# Tuning a minibinder against a hypervirulence associated TUDOR domain protein

The target is the hypervirulence associated protein TUDOR domain-containing protein from Pseudomonadota.

Target sequence: MTKTFKPGDKVAWDTSQGETHGMVKKKLTAPTDIKSHHVAASKDDPQYLVESAKTGAKAAHKPDALTRK

Starting binder: SNAEERKRAKRLGDRISQIVSDDMLNVEDAKKAGKLSLRDQRILKRLLARLDRIVRRLYGGDFKNYEAYKKEAQAIAARIRRILAAQ

The two are predicted to dock like this:
Amino acid sequence: MTKTFKPGDKVAWDTSQGETHGMVKKKLTAPTDIKSHHVAASKDDPQYLVESAKTGAKAAHKPDALTRK
Amino acid sequence: SNAEERKRAKRLGDRISQIVSDDMLNVEDAKKAGKLSLRDQRILKRLLARLDRIVRRLYGGDFKNYEAYKKEAQAIAARIRRILAAQ
Repeated sequence: MTKTFKPGDKVAWDTSQGETHGMVKKKLTAPTDIKSHHVAASKDDPQYLVESAKTGAKAAHKPDALTRK
Repeated sequence: SNAEERKRAKRLGDRISQIVSDDMLNVEDAKKAGKLSLRDQRILKRLLARLDRIVRRLYGGDFKNYEAYKKEAQAIAARIRRILAAQ
């Protein structure tokens, strides 16, 4: 069962430096570059653009990596 | 068949891609906190670019080098983690 999120949802995810909190900014359904990093999102394998609550830094994650808070 | 190898390569590429996303965010956080020297910023930028290149190769079907890519990605990720943890 695939989780779904909306822009503005508060989320958390795990990193090598600990748990990070942020906000969902948009759903990615097509290939996207975040700076120089290629994100291979598609309609069949969507990801979410998230923004760190601390600094506004951005990342992309698959739904299963995110926990709604 | 190469279908199984393609699926395995995609799973590894996805895992590494998530590491790149997280580490880029962690590097930006450390930069904004004033915790990274310019030298460390350049090293981290290069290491992240190397990981992203591996992801592109895996997605592009370079199955022959799967084990080498896995080993290289593990070493790079560990080095990034070590630099960030030292801050």

All structures here, and the effect of every sequence change, are inferred by computation rather than measured.

## Helix 1 along the target surface

The starting binder is the first template, meaning the best design so far, on which each trial is built and against which it is judged. In trial 1, Ser17Asp + Leu25Trp + Asp29Asn is predicted to render the binder far less sticky toward the target. In the template, Ser17 and Asp29 hydrogen-bond to target His37 and Thr55, while Leu25 nestles among target Trp13, Ser52, Ala57 and Ala59. Tryptophan may be too bulky there, but the variant cannot be placed reliably, and any of the three replacements could be responsible.

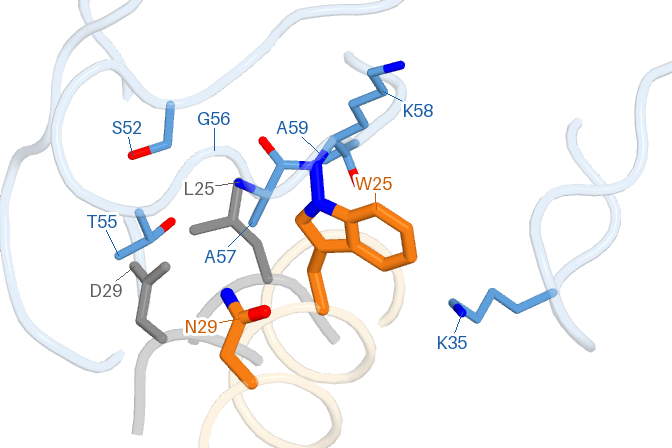
Leu25Trp and Asp29Asn near target Ser52, Thr55, Ala57 and Ala59, with old side chains gray, new ones orange and target residues blue. The close-ups each come from a single predicted structure, whose polar contacts are dashed; some don't hold up in repeat predictions, and the text doesn't count them.

Trial 2 makes the change Lys10Glu + Val20Ser. The predicted effect is a much looser hold on the target, with no dependable binding geometry. Lys10 in the template forms a salt bridge with target Asp45, which glutamate might repel. Serine also offers less surface than Val20 for packing against target His37.

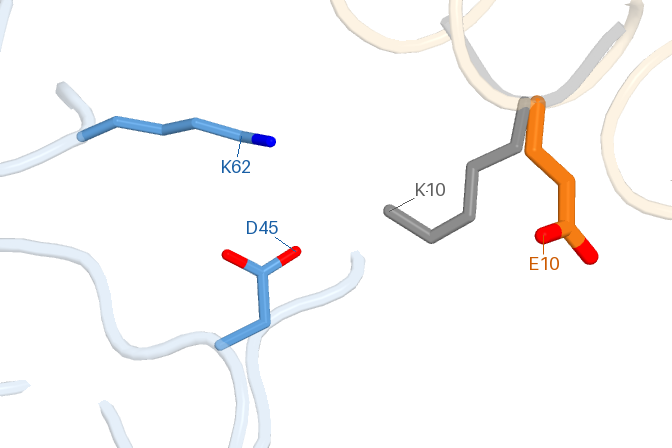
Lys10Glu beside target Asp45 and Lys62, overlaid on the template's pose.

## Helix 2 and its neighbors on helix 1

According to the prediction for trial 3, Leu25Phe + Asp52Thr + Ala85Pro makes the binder worse at holding the target. Its placement is uncertain, and each replacement is suspect. Phenylalanine may crowd the leucine site, threonine may miss the hydrogen bonds that Asp52 makes to target His37 and the His38 backbone, and proline may distort the end of helix 3.

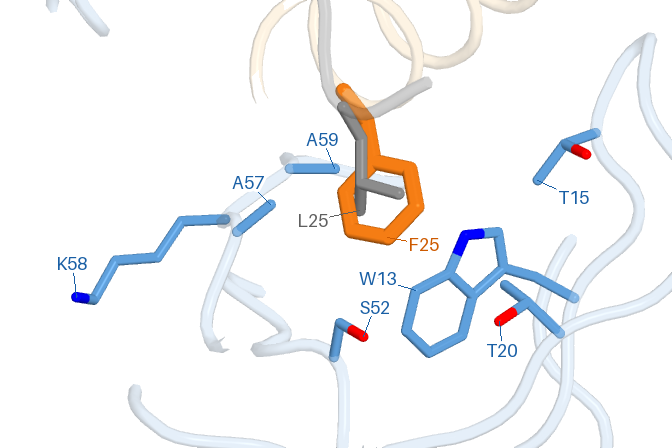
Leu25Phe among target Trp13, Ser52, Ala57 and Ala59.

Under Asp52Tyr, in trial 4, the predicted affinity moves downward. This lone replacement shows that binder position 52 matters. No trustworthy pose emerges, but a large neutral ring probably cannot reproduce the carboxylate's hydrogen bonds to target His37 and His38.

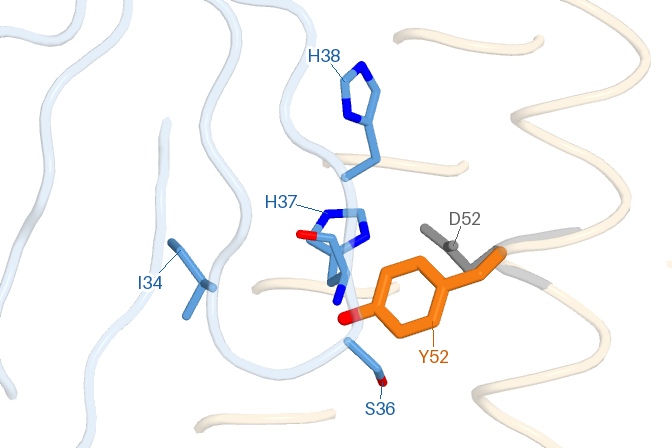
Asp52Tyr near target His37 and His38, overlaid on the template's pose.

In trial 5, Val20Gln + Asn26Tyr + Arg56His renders the modelled binder less sticky. In the template, Val20 and Arg56 rest against target His37 and His38, and Asn26 hydrogen-bonds to target Thr15 while touching Gln17. The variant's contacts are too uncertain to explain the loss, and the starting binder remains the template.

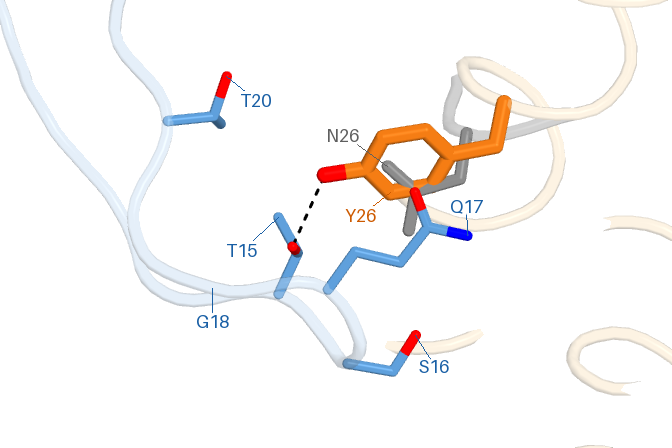
Asn26Tyr beside target Thr15, Ser16 and Gln17.

Trial 6 makes the change Asp52Glu + Val55Tyr + Gln87Asn. The predicted effect is a much tighter hold. Glu52 keeps the aspartate's hydrogen bonds and, being one methylene longer, also lies against target His37. Whereas Val55 has no lasting contact, Tyr55 leans on target His37 and His38 and hydrogen-bonds to the His38 backbone. Binder position 87 makes no steady contact either way.

Elsewhere, binder Arg81 and Ala85 gain backbone hydrogen bonds to target Gln17, and binder Lys10 loses its salt bridge. Fuller coverage of the histidines plausibly explains the gain, although no replacement is tested alone. All three enter the template.

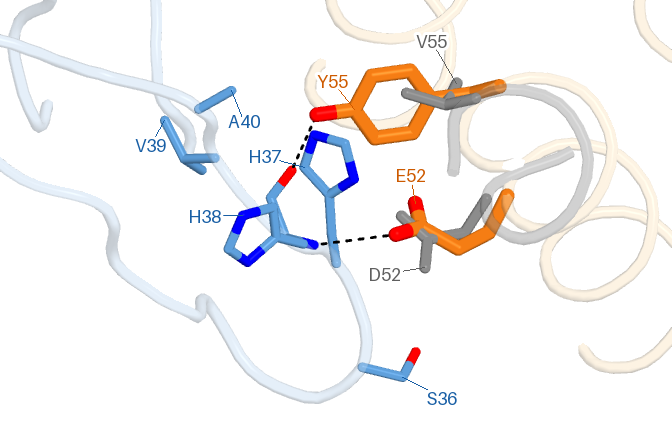
Asp52Glu and Val55Tyr along target Ser36 to Ala40.

## The middle of helix 1

According to the prediction for trial 7, Asp14Ser + Ser17Ala + Ser21Ala makes the binder far worse at holding the target. The template's Asp14 pairs with target Lys62, both serines hydrogen-bond to target His37, and Ser21 also reaches the target's Ala60 backbone. Removing the charge and both hydroxyls probably dismantles this network, though the variant has no reliable pose to inspect.

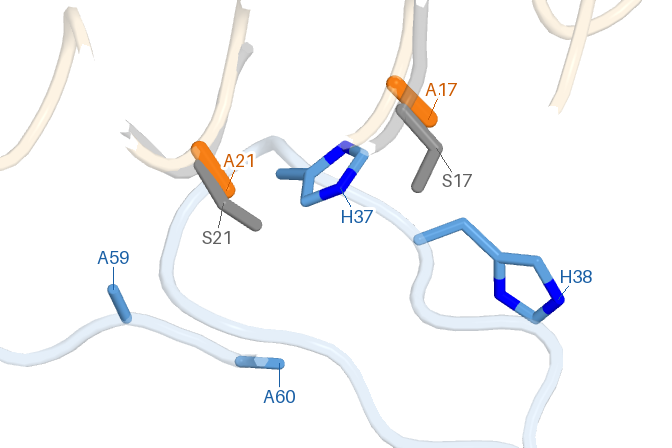
Ser17Ala and Ser21Ala near target His37 and Ala60, overlaid on the template's pose.

Under Met24Thr + Leu25Ser + Asp29Tyr, in trial 8, the computed affinity moves sharply downward. Met24 packs against target Lys35 and His37, whereas threonine only grazes Lys35. Ser25 trades leucine's broad packing for a hydrogen bond to the target's Lys58 backbone, and Tyr29 still touches target Thr55 but no longer bonds to it. Several neighboring hydrogen bonds also vanish. Neither the new bond nor a restored salt bridge from binder Lys10 appears to compensate.

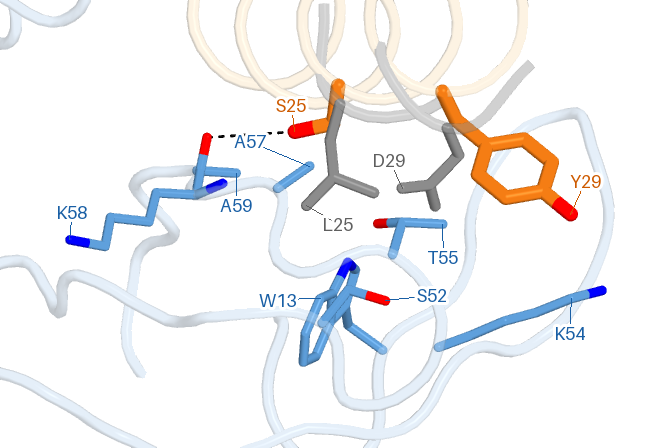
Leu25Ser and Asp29Tyr near target Ser52, Thr55, Lys58 and Ala59.

In trial 9, Asn26Leu is predicted to render the binder stickier. Leucine gives up asparagine's hydrogen bond to target Thr15 and packs against both Thr15 and Gln17. Binder Asp22 gains a hydrogen bond to target Trp13, while binder Ser21 loses one to target His37. Polar residues have carbon surfaces too, and leucine may cover those of this loop without the cost of stripping water from an amide. Leu26 joins the template.

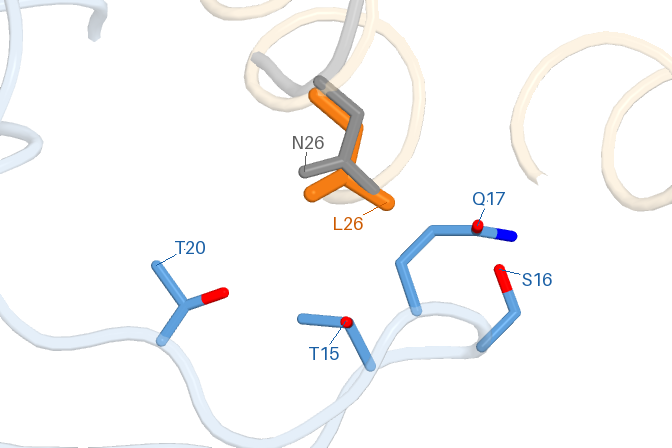
Asn26Leu beside target Thr15, Ser16, Gln17 and Thr20.

Trial 10 makes the change Asp22Ser + Met24Gln. The expected effect is a tighter hold. Ser22 rests on target Thr15 in place of aspartate's bond to Trp13. Gln24 keeps methionine's contact with target Lys35 and exchanges the one with His37 for a hydrogen bond to the Ile34 backbone. Binder Leu25 and Glu28 add packing against target Lys58 and Lys35, though some other contacts lapse. Glutamine's long stem and polar tip may suit this site, but the two replacements' contributions cannot be separated. Both are carried forward.

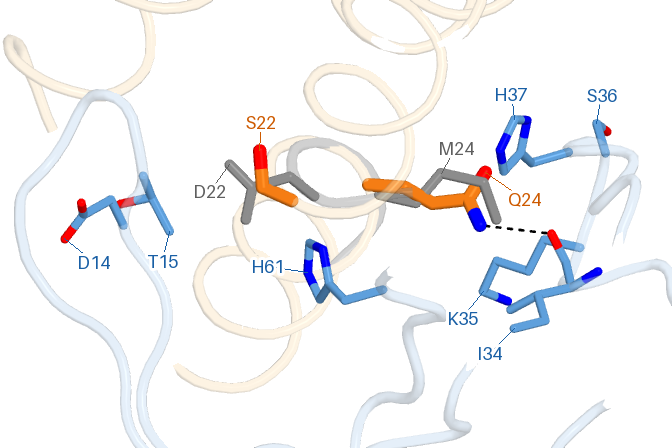
Asp22Ser and Met24Gln near target Thr15, Ile34 and Lys35.

## The interface rim and the target's Gln17 loop

According to the prediction for trial 11, Lys10Tyr + Ala85Tyr makes the binder worse at holding the target. In this template Lys10 again pairs with target Asp45. Tyr10 finds no steady partner, and binder Asp14 stops packing against target Lys62. Tyr85 simply retains alanine's backbone bond to target Gln17, so the contacts point tentatively to position 10.

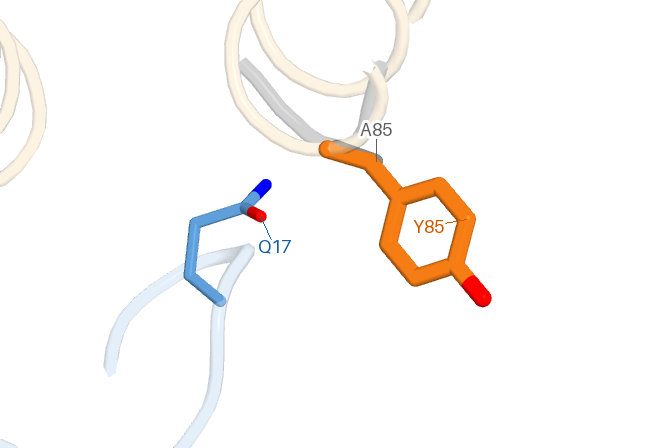
Ala85Tyr beside target Gln17.

Under Leu26Asn, in trial 12, the predicted affinity moves downward. The hydrogen bond to target Thr15 returns at the expense of packing there, and binder Leu25 loses touch with target Trp13. This reversal agrees with trial 9, suggesting that a fitting nonpolar contact is worth more here than a hydrogen bond.

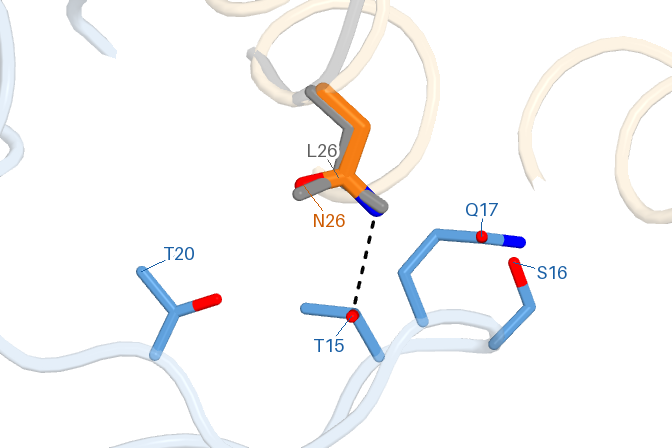
Leu26Asn beside target Thr15, Ser16, Gln17 and Thr20.

In trial 13, Gly60Ala leaves the modelled binder about as sticky as before. Neither residue at this helix 2 position makes lasting contact with the target, which probably explains the indifference, although binder Leu25 loses its contact with target Lys58. The template keeps glycine.

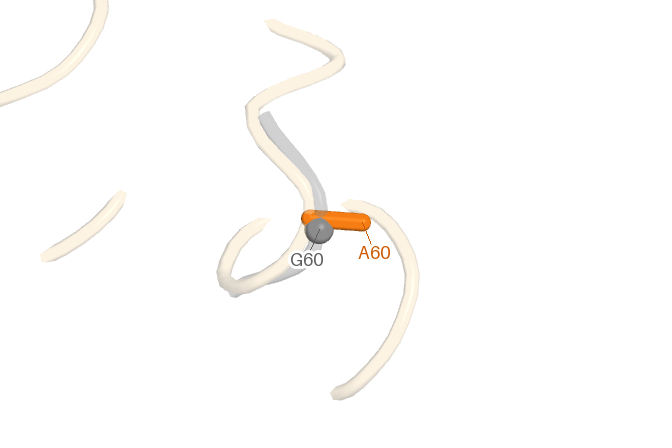
Gly60Ala, with no target residue near enough to be drawn.

## Polar contacts around target His37, Thr55 and Lys35

Trial 14 makes the change Glu52Leu. The predicted effect is a much looser hold, and the binder can no longer be positioned with confidence. Leucine might pack against target His37, but its side chain cannot make glutamate's hydrogen bonds to that ring and the His38 backbone. Unlike position 26, this site appears to need its polar group.

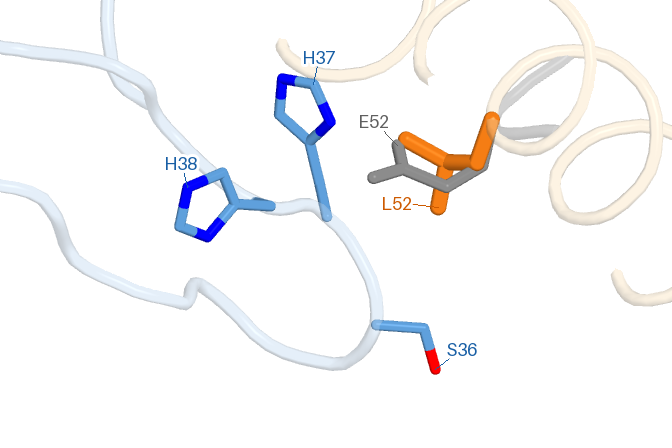
Glu52Leu near target Ser36, His37 and His38, overlaid on the template's pose.

According to the prediction for trial 15, Lys10Gln + Ser17Lys makes the binder far worse at holding the target. Glutamine lacks the charge that pairs with target Asp45, and lysine may be too long for the spot where Ser17 bonds to target His37. Without a credible pose, both explanations remain conjecture.

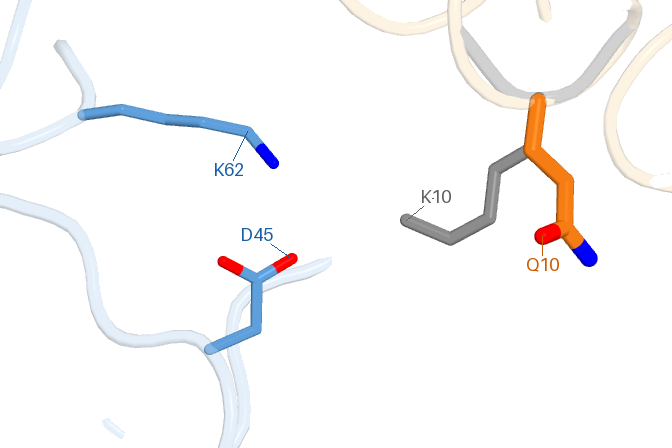
Lys10Gln beside target Asp45 and Lys62, overlaid on the template's pose.

Under Asp29Asn + Glu52Asn, in trial 16, the computed affinity moves steeply downward. Asn29 keeps the hydrogen bond to target Thr55 but loses the one to target Ser52. Binder Asn52 still reaches the target's His38 backbone but lets go of His37, and binder Leu25 loses much of its packing. New hydrogen bonds from binder Gln24 and Tyr55 apparently cannot make up for exchanging the two carboxylates for amides.

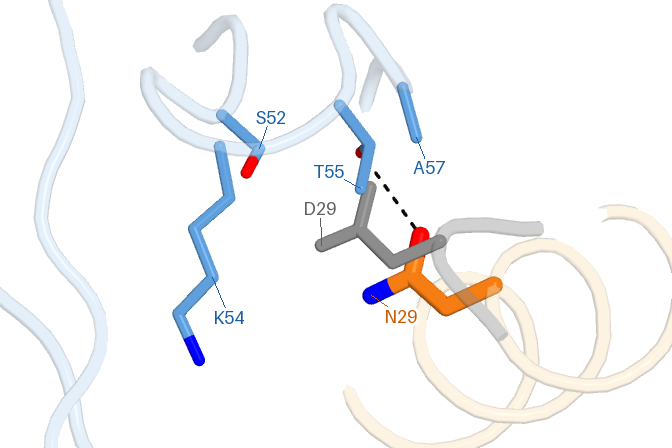
Asp29Asn near target Ser52, Lys54, Thr55 and Ala57.

In trial 17, Glu28Tyr + Leu84Lys is predicted to render the binder far less sticky. Tyrosine cannot form Glu28's salt bridge with target Lys35, and lysine puts a charge where Leu84 rests against target Gln17. Either could be costly, but the variant's placement is too doubtful to tell. The template stands.

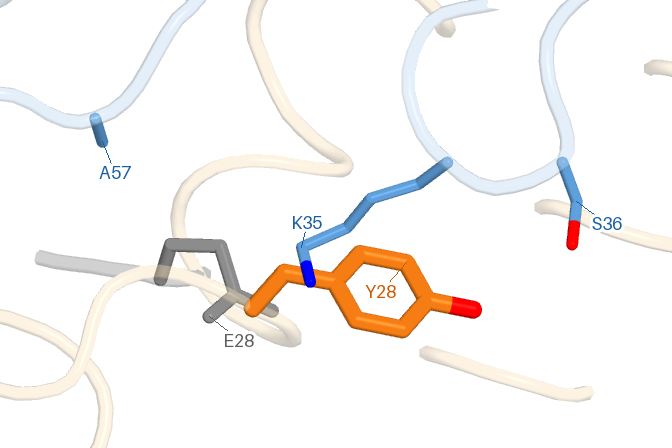
Glu28Tyr near target Lys35, Ser36 and Ala57, overlaid on the template's pose.

## The whole interface

The best design is the one from trial 10. It carries Asp22Ser + Met24Gln + Asn26Leu + Asp52Glu + Val55Tyr + Gln87Asn, has a confidently modelled interface, and is predicted to bind far better than the starting binder.

Final binder: SNAEERKRAKRLGDRISQIVSSDQLLVEDAKKAGKLSLRDQRILKRLLARLERIYRRLYGGDFKNYEAYKKEAQAIAARIRRILAAN

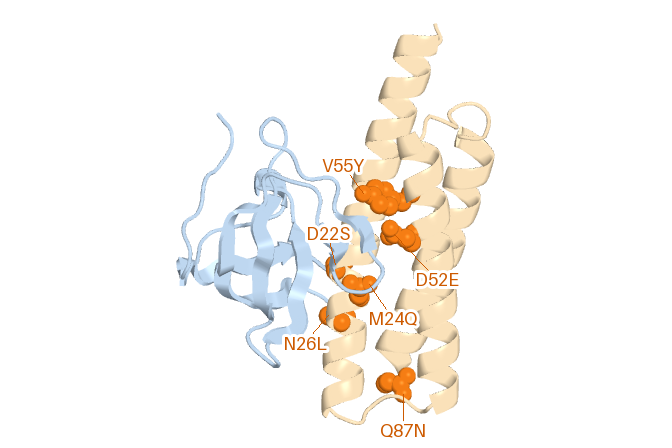
The final complex, with the target pale blue, the binder pale orange and side chains that differ from the start as orange spheres.

The predictions favor a binder that surrounds target His37 and His38 with both hydrogen bonds and packing. The clearest preference is for a carboxylate at binder position 52, best seen as glutamate accompanied by Tyr55. Small hydroxyl side chains at 17 and 21 appear to complete this site. The other well-isolated preference is leucine over asparagine at 26, against target Thr15 and Gln17.

Evidence from combined replacements is less certain. It favors Leu25 on the patch around target Ala57 and Ala59, Ser22 together with Gln24, and Asp29 facing target Ser52 and Thr55. It also supports keeping Lys10, Asp14 and Glu28 opposite target Asp45, Lys62 and Lys35, respectively.

The predictions disfavor leucine or tyrosine at binder position 52, along with combinations that put an aromatic ring or serine at 25, replace Ser17, or remove those complementary charges.